# Fitting a minibinder to the helices of CymR

A surface that mixes greasy and charged side chains asks two things of a binder: cover the hydrocarbon closely, and leave the charges with water or a partner. This site on CymR, an HTH-type transcriptional regulator from Spirochaetota, posed that problem with mostly helical leucines, valines and aromatics among lysines and glutamates.

Target sequence: MKLSTKGRYSLETMVYLATSKDLVSIRTISEATGISSGYLEQLMIPLRQAGLVVSQRGVQGGYAIARKKITCHDVLLASEGEFTPTPCKDCTQTTICKTHQIWALLENAVIDYSKNVYIEDLAGHLLEGQKGGGI

Starting binder, 81 residues: GRARRRRRRVREAFRRAKGFPFLDIALKVMFDERLTRRDLRELGRFIQRQFKRRYGEPDPDDRRAIEAFLADFRARRVAAA

The predicted pose of the binder on its target:
Amino acid sequence: MKLSTKGRYSLETMVYLATSKDLVSIRTISEATGISSGYLEQLMIPLRQAGLVVSQRGVQGGYAIARKKITCHDVLLASEGEFTPTPCKDCTQTTICKTHQIWALLENAVIDYSKNVYIEDLAGHLLEGQKGGGI
Amino acid sequence: GRARRRRRRVREAFRRAKGFPFLDIALKVMFDERLTRRDLRELGRFIQRQFKRRYGEPDPDDRRAIEAFLADFRARRVAAA
């Protein structure tokens, strides 16, 4: 199963949400990320279900990051489910195929790196870039 | 325009995070997205580093597998019509 743009957009959305203390409207998220409002609504379903975002209805409503210490892996797992990125069409050859072992290495690297990258840290880099002068 | 600039800022934050440049290349590979020549070089270096870290020094069979992976991926770029 391929990792989709869903995972990428979910990461971008979570990083943006982590820059705010308050609820953020879908419109504001859409303007900041370039992701359509309709697609954002679809992304939010699994993210909320996994407890990564909270939402509130109404004029002052919107979305917020649910907690600290959310990793990129948490987001990717919620948005994509279990990682099964095997592009090899003929899986019956995997026991003797060294190329398949390289794909597994990439999958493991994605898992390992994503477990060590926190959304709040990425948000800190985003805020740092917006200050325009910060040392 | 404006949305594209904001998206570039988010991607720049990812680029500055430790380890994320490789994650971006790996995601491109797994999504079957096109890689630049630079991406292929970085992917090759990364595969060798991660292999060594996880399994130790690659033997000749391992090196052939890494080369075949990169060559096959390179061929897919050329064969796209």
């Amino acid at each position: 199963m391929k990792l989709s743009t869903k995972g990428r957009y979910s990461l971008e959305t979570m990083v943006y949400l982590a820059t705010s203390k308050d609820l953020v409207s879908i419109r504001t998220i859409s303007e900041a990320t370039g992701i359509s409002s309709g697609y954002l609504e679809q992304l939010m379903i699994p993210l909320r279900q996994a407890g990564l975002v909270v939402s509130q209805r109404g004029v002052q409503g919107g979305y917020a990051i649910a907690r600290k210490k959310i990793t990129c892996h948490d987001v990717l797992l919620a948005s994509e489910g279990e990682f099964t990125p095997t592009p090899c069409k003929d899986c019956t050859q995997t026991t003797i195929c060294k190329t398949h072992q390289i794909w597994a290495l990439l999958e493991n690297a994605v898992i390992d790196y994503s477990k060590n990258v926190y959304i709040e840290d990425l948000a800190g880099h985003l805020l740092e870039g917006q200050k325009g002068g910060g040392i | 325009g404006r949305a594209r600039r904001r998206r570039r800022r988010v991607r720049e934050a990812f680029r500055r995070a430790k380890g994320f440049p490789f994650l971006d290349i790996a995601l491109k590979v797994m999504f079957d997205e096109r890689l630049t020549r630079r991406d292929l070089r970085e992917l090759g270096r990364f595969i060798q580093r991660q292999f060594k870290r996880r399994y130790g020094e690659p033997d000749p069979d391992d090196r052939r597998a890494i080369e075949a992976f990169l060559a096959d991926f390179r061929a897919r770029r050329v064969a796209a019509a």

Every structure and outcome here was a computer prediction, with nothing measured in a laboratory. Each round applied swaps to the reference, the best binder so far.

## Round 1: D32P/D61N

D32P/D61N left the modelled interaction about the same, so the reference stood. Binder loop residue 32 exchanged a salt bridge with target K2 for nonpolar contact with target L3, while N61 lost a faint touch on target K98. That salt bridge appeared dispensable.

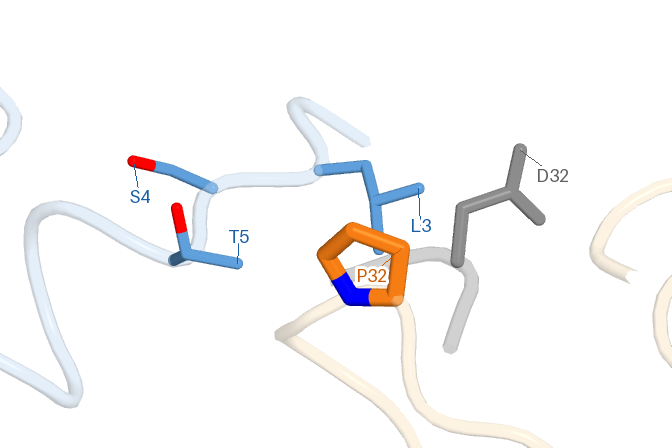
D32P near target L3, S4 and T5, with the old binder overlaid on the new pose; old side chains are gray, new ones orange and target residues blue. The close-ups each come from a single predicted structure, whose polar contacts are dashed; some don't hold up in repeat predictions, and the text doesn't count them.

## Round 2: F22Y

With F22Y, the modelled interaction was essentially unchanged, and the swap was dropped. The binder's loop phenylalanine had touched target L106, A109 and Y113. Tyrosine kept only Y113, suggesting that the other contacts mattered little.

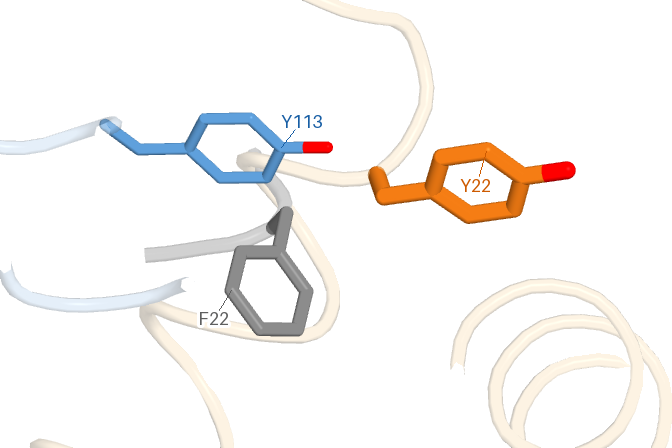
F22Y beside target Y113, with the old binder overlaid on the new pose.

## Round 3: A26I/L27V/Q50R

A26I/L27V/Q50R strengthened the modelled interaction and became the reference. In binder helix 2, alanine had only grazed target V110, whereas I26 covered V110 and Y113; V27 also reached Y113. In helix 3, R50 left target L105 for A109 and a salt bridge with D112. Better hydrophobic coverage plausibly helped, though credit could not be divided.

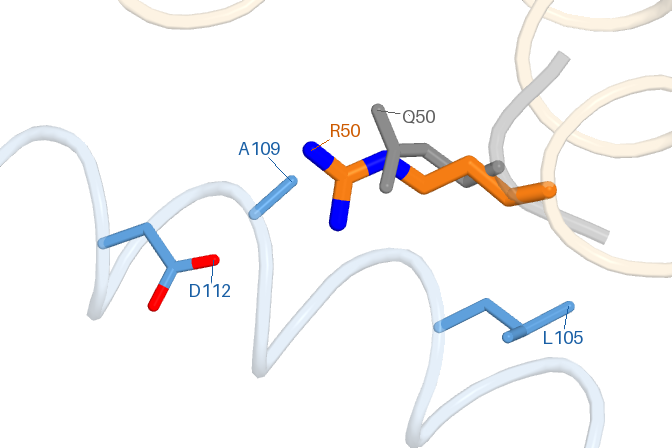
Q50R with target L105, A109 and D112, the old binder overlaid on the new pose.

## Round 4: A17T

The modelled interaction grew stronger with A17T, which was kept. This binder loop residue retained its contact with target V117 and added a hydrogen bond to target Y113. Threonine carries both a methyl and a hydroxyl, which probably suited these nonpolar and polar neighbors.

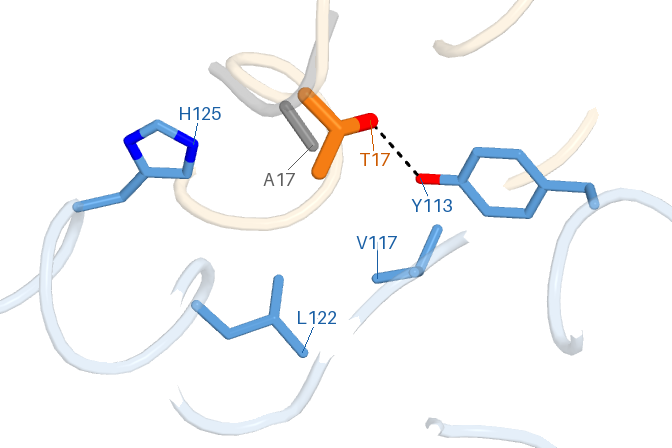
A17T among target Y113, V117, L122 and H125.

## Round 5: R9A/E42D

R9A/E42D made no real difference to the modelled interaction and was set aside. Binder position 9, in helix 1, only brushed target L126 before and after, and position 42, in helix 3, had no lasting contact either way.

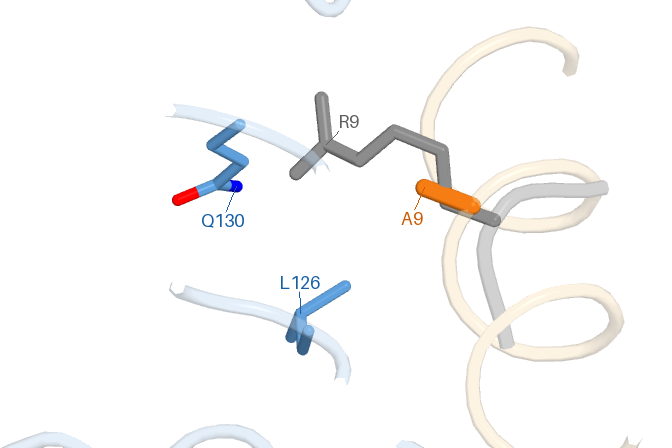
R9A near target L126 and Q130.

## Round 6: F31L/Y55F/F73V

F31L/Y55F/F73V weakened the modelled interaction and was discarded. Binder L31 replaced the ring's contact against target R8 with a backbone hydrogen bond. F55 kept target Q101 but lost L105, and V73, in helix 4, kept target W103 but lost L106. Uncovering these leucines may have been the cost.

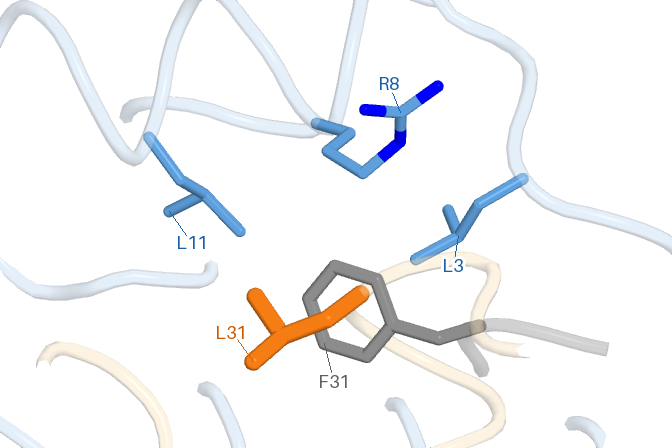
F31L beside target L3, R8 and L11.

## Round 7: R16H/M30W

After R16H/M30W the modelled interaction was weaker, and the reference stayed. Binder H16 still touched target H125 but lost arginine's hydrogen bond to its backbone. In helix 2, M30 had lain against target L3, V110 and Y113. Tryptophan kept these and reached L76, but lost the backbone hydrogen bond with L3, perhaps because its bulk shifted the chain.

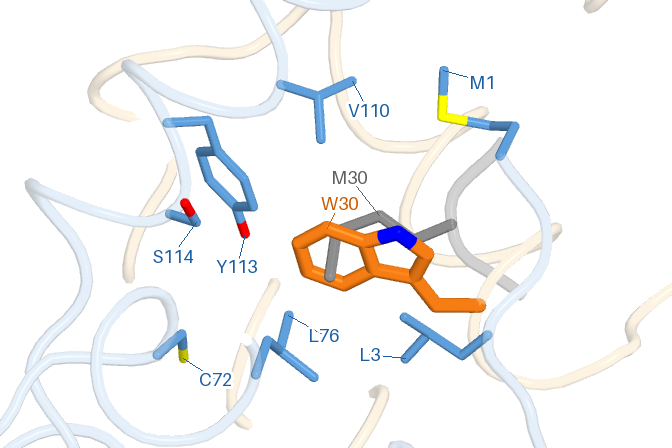
M30W amid target M1, L3, L76, V110 and Y113.

## Round 8: I26F/D32I

I26F/D32I gave a weaker modelled interaction and was not kept. Binder F26 met target V110 and Y113 as isoleucine had, but binder M30 lost both, possibly crowded out by the ring. I32 gave up the salt bridge with target K2 and touched R8.

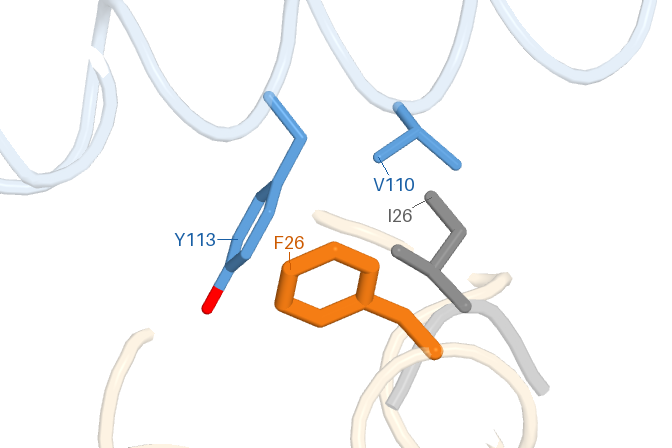
I26F against target V110 and Y113.

## Round 9: M30G/D61W

With M30G/D61W, the modelled interaction became far weaker, and the pair was rejected. The binder could not be placed reliably, so no new contacts could be read. Glycine removed the side chain that had met target L3, V110 and Y113 and may have loosened helix 2, while tryptophan put bulk beside target K98. Either could have been responsible.

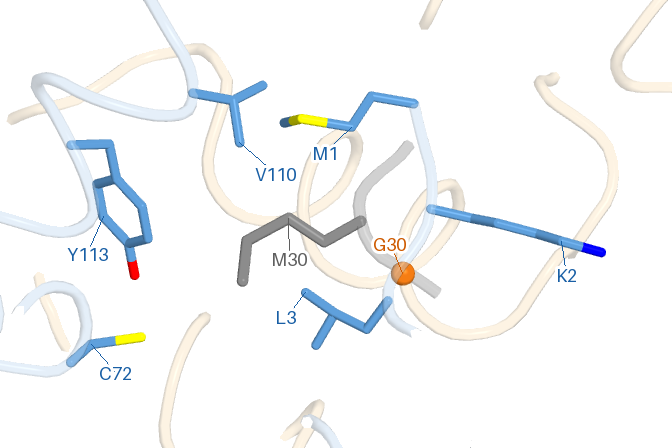
M30G overlaid on the earlier design's pose, near target L3, V110 and Y113.

## Round 10: V29A/A65N

The modelled interaction weakened with V29A/A65N, leaving the reference in place. In binder helix 2, A29 touched target M1 instead of L106, and neighboring M30 lost target V110. N65 kept alanine's contact with target K98. The smaller side chain at 29 may have left the hydrophobic patch underfilled.

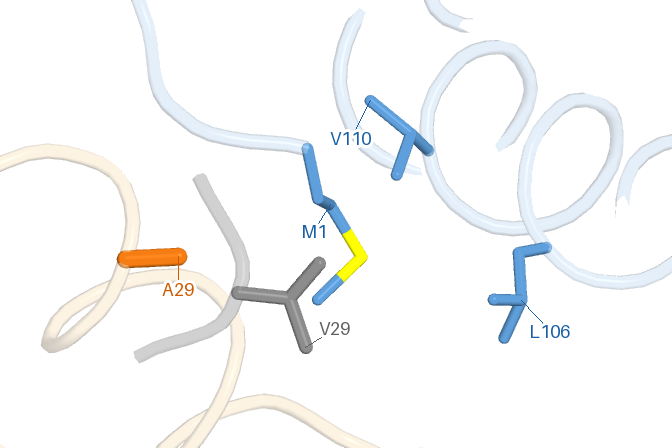
V29A near target M1, L106 and V110.

## Round 11: A3M/D62M

A3M/D62M also weakened the modelled interaction and was dropped. Binder residue 3, formerly just skimming target T33, reached E31 and G34. In helix 4, M62 still touched target K98 but could not form aspartate's salt bridge, a loss that may have outweighed the added contact.

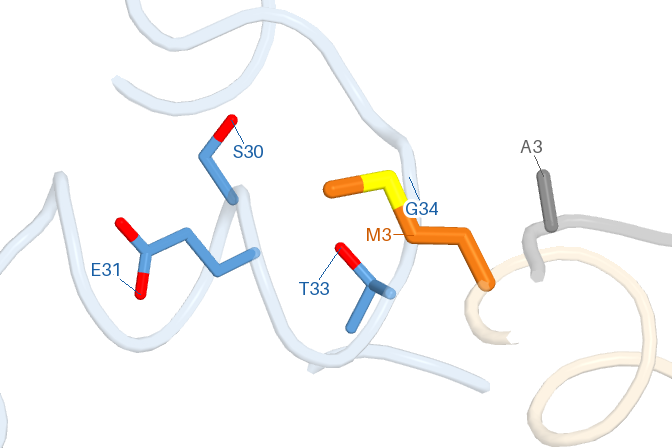
A3M beside target S30, E31, T33 and G34.

## Round 12: R6Y/R76M

R6Y/R76M made the modelled interaction stronger and was carried forward. In binder helix 1, R6 had touched target A32 and hydrogen-bonded to its backbone. Tyrosine lay against target E12, Y16, T33 and L126, with hydrogen bonding to the E12 and Y16 backbone. M76 settled against target W103, which arginine had only grazed. Both swaps plausibly improved the fit.

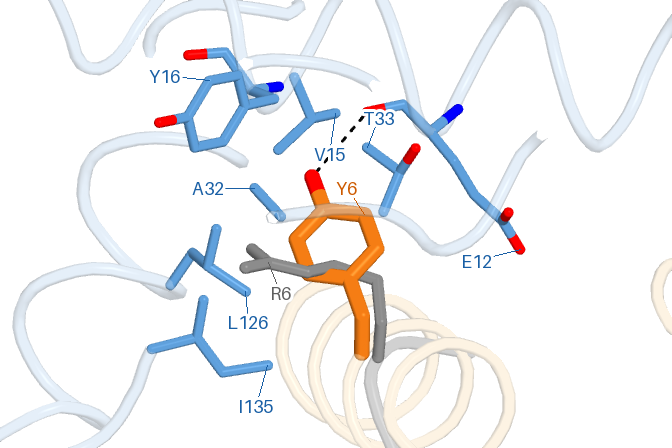
R6Y among target E12, Y16, A32, T33 and L126.

## Round 13: Y6R/R9A

Y6R/R9A produced a weaker modelled interaction and was discarded. Binder R6 fell back to target A32, abandoning the ring's contacts. A9 lost arginine's contact with target Q130 and its hydrogen bond to the L126 backbone. Since R9A had been tolerated earlier, losing tyrosine seemed the likelier cause.

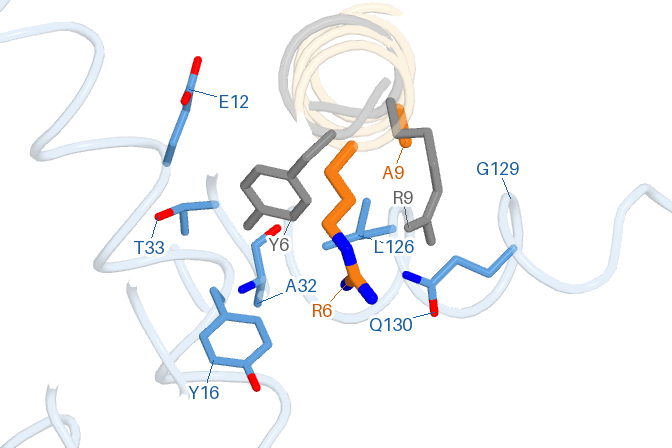
Y6R/R9A with target E12, Y16, A32, T33, L126 and Q130.

## Round 14: Y6R/F22Y/V27L

Under Y6R/F22Y/V27L the modelled interaction was again weaker, so the reference held. Binder R6 touched target Y16 and A32 without tyrosine's hydrogen bonds. Position 22 stayed off the target, while L27 made fuller contact with target Y113. Either position 6 or 27 could have accounted for the decline.

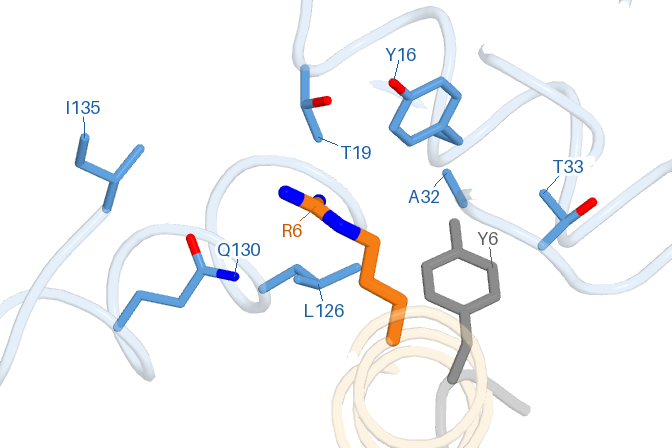
Y6R near target Y16, A32, T33 and L126.

## Round 15: M30A/M76R

M30A/M76R weakened the modelled interaction and was rejected. Binder A30 preserved the contact and backbone hydrogen bond with target L3 but fell short of V110 and Y113. R76 largely withdrew from target W103. Both swaps reduced nonpolar contact, a likely cost.

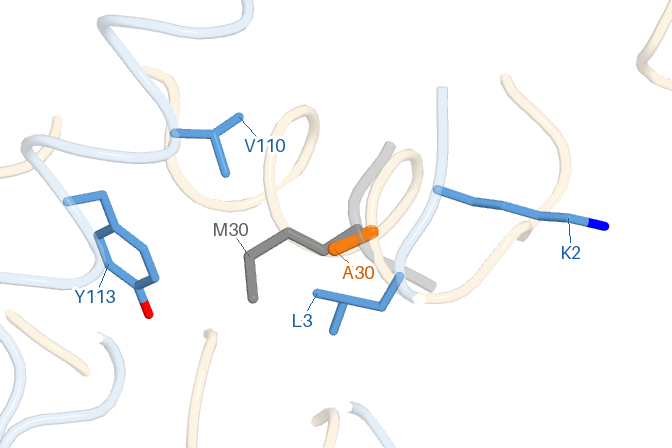
M30A beside target K2, L3, V110 and Y113.

## Round 16: R9A/D32G

The modelled interaction strengthened with R9A/D32G, which became the reference. Binder A9 rested on target L126 without arginine's hydrogen bond, and G32 lost the salt bridge to target K2. At target W103, binder D72 replaced M76. These contacts did not explain the gain; glycine may have relaxed the loop, but it was never tested alone.

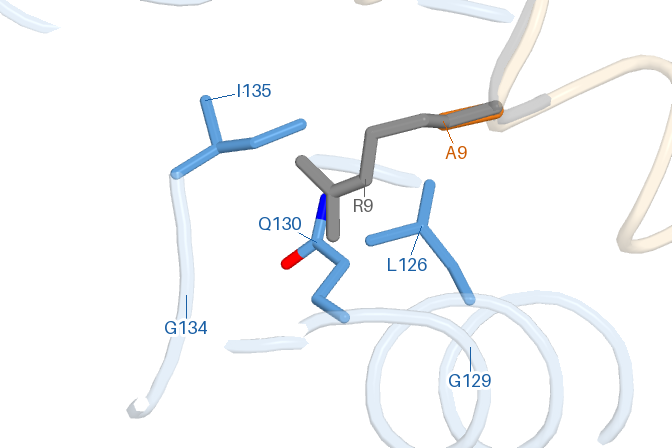
R9A with target L126, G129 and Q130.

## Round 17: V27L

V27L alone left the modelled interaction weaker and was dropped. Leucine pressed against target Y113, which valine had only brushed, but binder F14 lost its backbone hydrogen bond to that tyrosine. The larger side chain may have disturbed the surrounding fit.

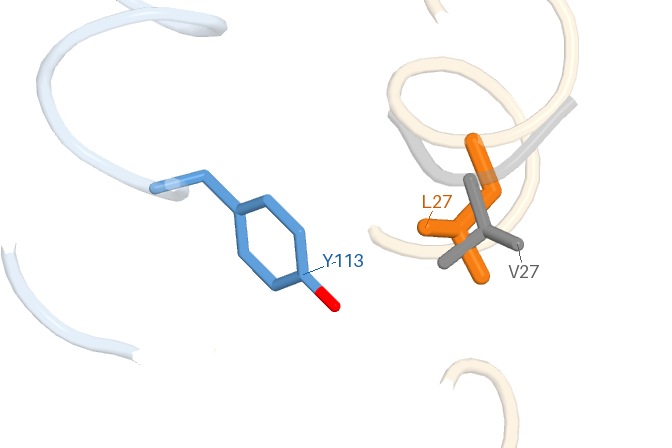
V27L beside target Y113.

## Round 18: Y6R/D61E

Y6R/D61E gave a weaker modelled interaction and was not kept. Binder R6 hydrogen-bonded to the backbone of target E31 and A32 but lost E12, Y16, T33 and L126. E61 still touched target K98, pointing to the missing ring as the probable cause.

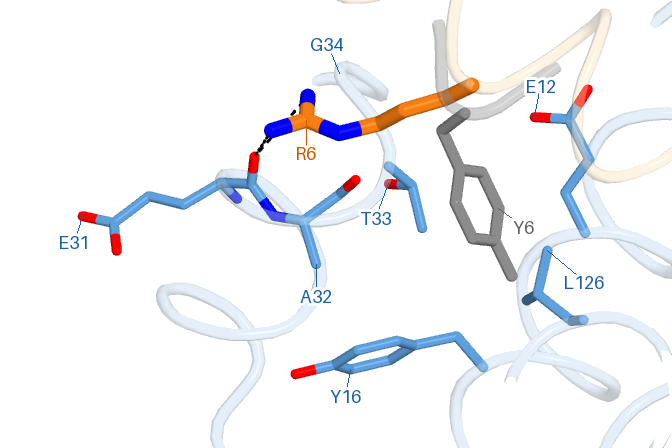
Y6R among target E12, Y16, E31, A32, T33 and L126.

## The resulting design

The best binder came from round 16 and carried R6Y/R9A/A17T/A26I/L27V/D32G/Q50R/R76M. Its modelled interaction was far stronger than the starting design's, and its interface was confidently predicted.

Final sequence: GRARRYRRAVREAFRRTKGFPFLDIIVKVMFGERLTRRDLRELGRFIQRRFKRRYGEPDPDDRRAIEAFLADFRAMRVAAA

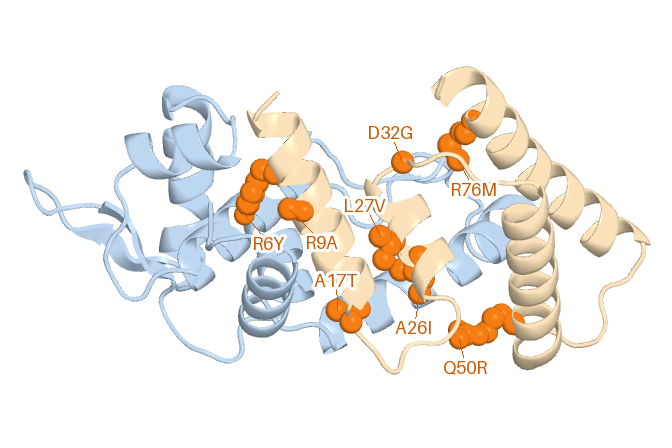
The whole final complex, with the target pale blue, the binder pale orange and side chains that differ from the start as orange spheres.

## What this target wants

The predictions favored closely fitted nonpolar side chains around target V110 and Y113: isoleucine at binder position 26, methionine at 30 and valine rather than leucine at 27. Nearby, they favored threonine at binder 17 to hydrogen-bond with Y113, and in helix 1, tyrosine at 6 to span target E12, Y16, T33 and L126. Binder V29, I47, F51, F69 and F73 together covered the hydrophobic stretch of target I102, W103, L105 and L106.

Salt bridges were a mixed case. The modelled results supported keeping binder D62 opposite target K98, whereas the bridge to target K2 was expendable and the one to target D112 did not persist. Small residues at binder 9 and 32 were favored as a pair.

The predictions argued against leucine at binder 27 and, with less certainty because other swaps came along, against arginine at 6, a ring at 26, resizing M30, or shrinking V29, F31 and F73. Added bulk often made new contacts while disrupting existing ones.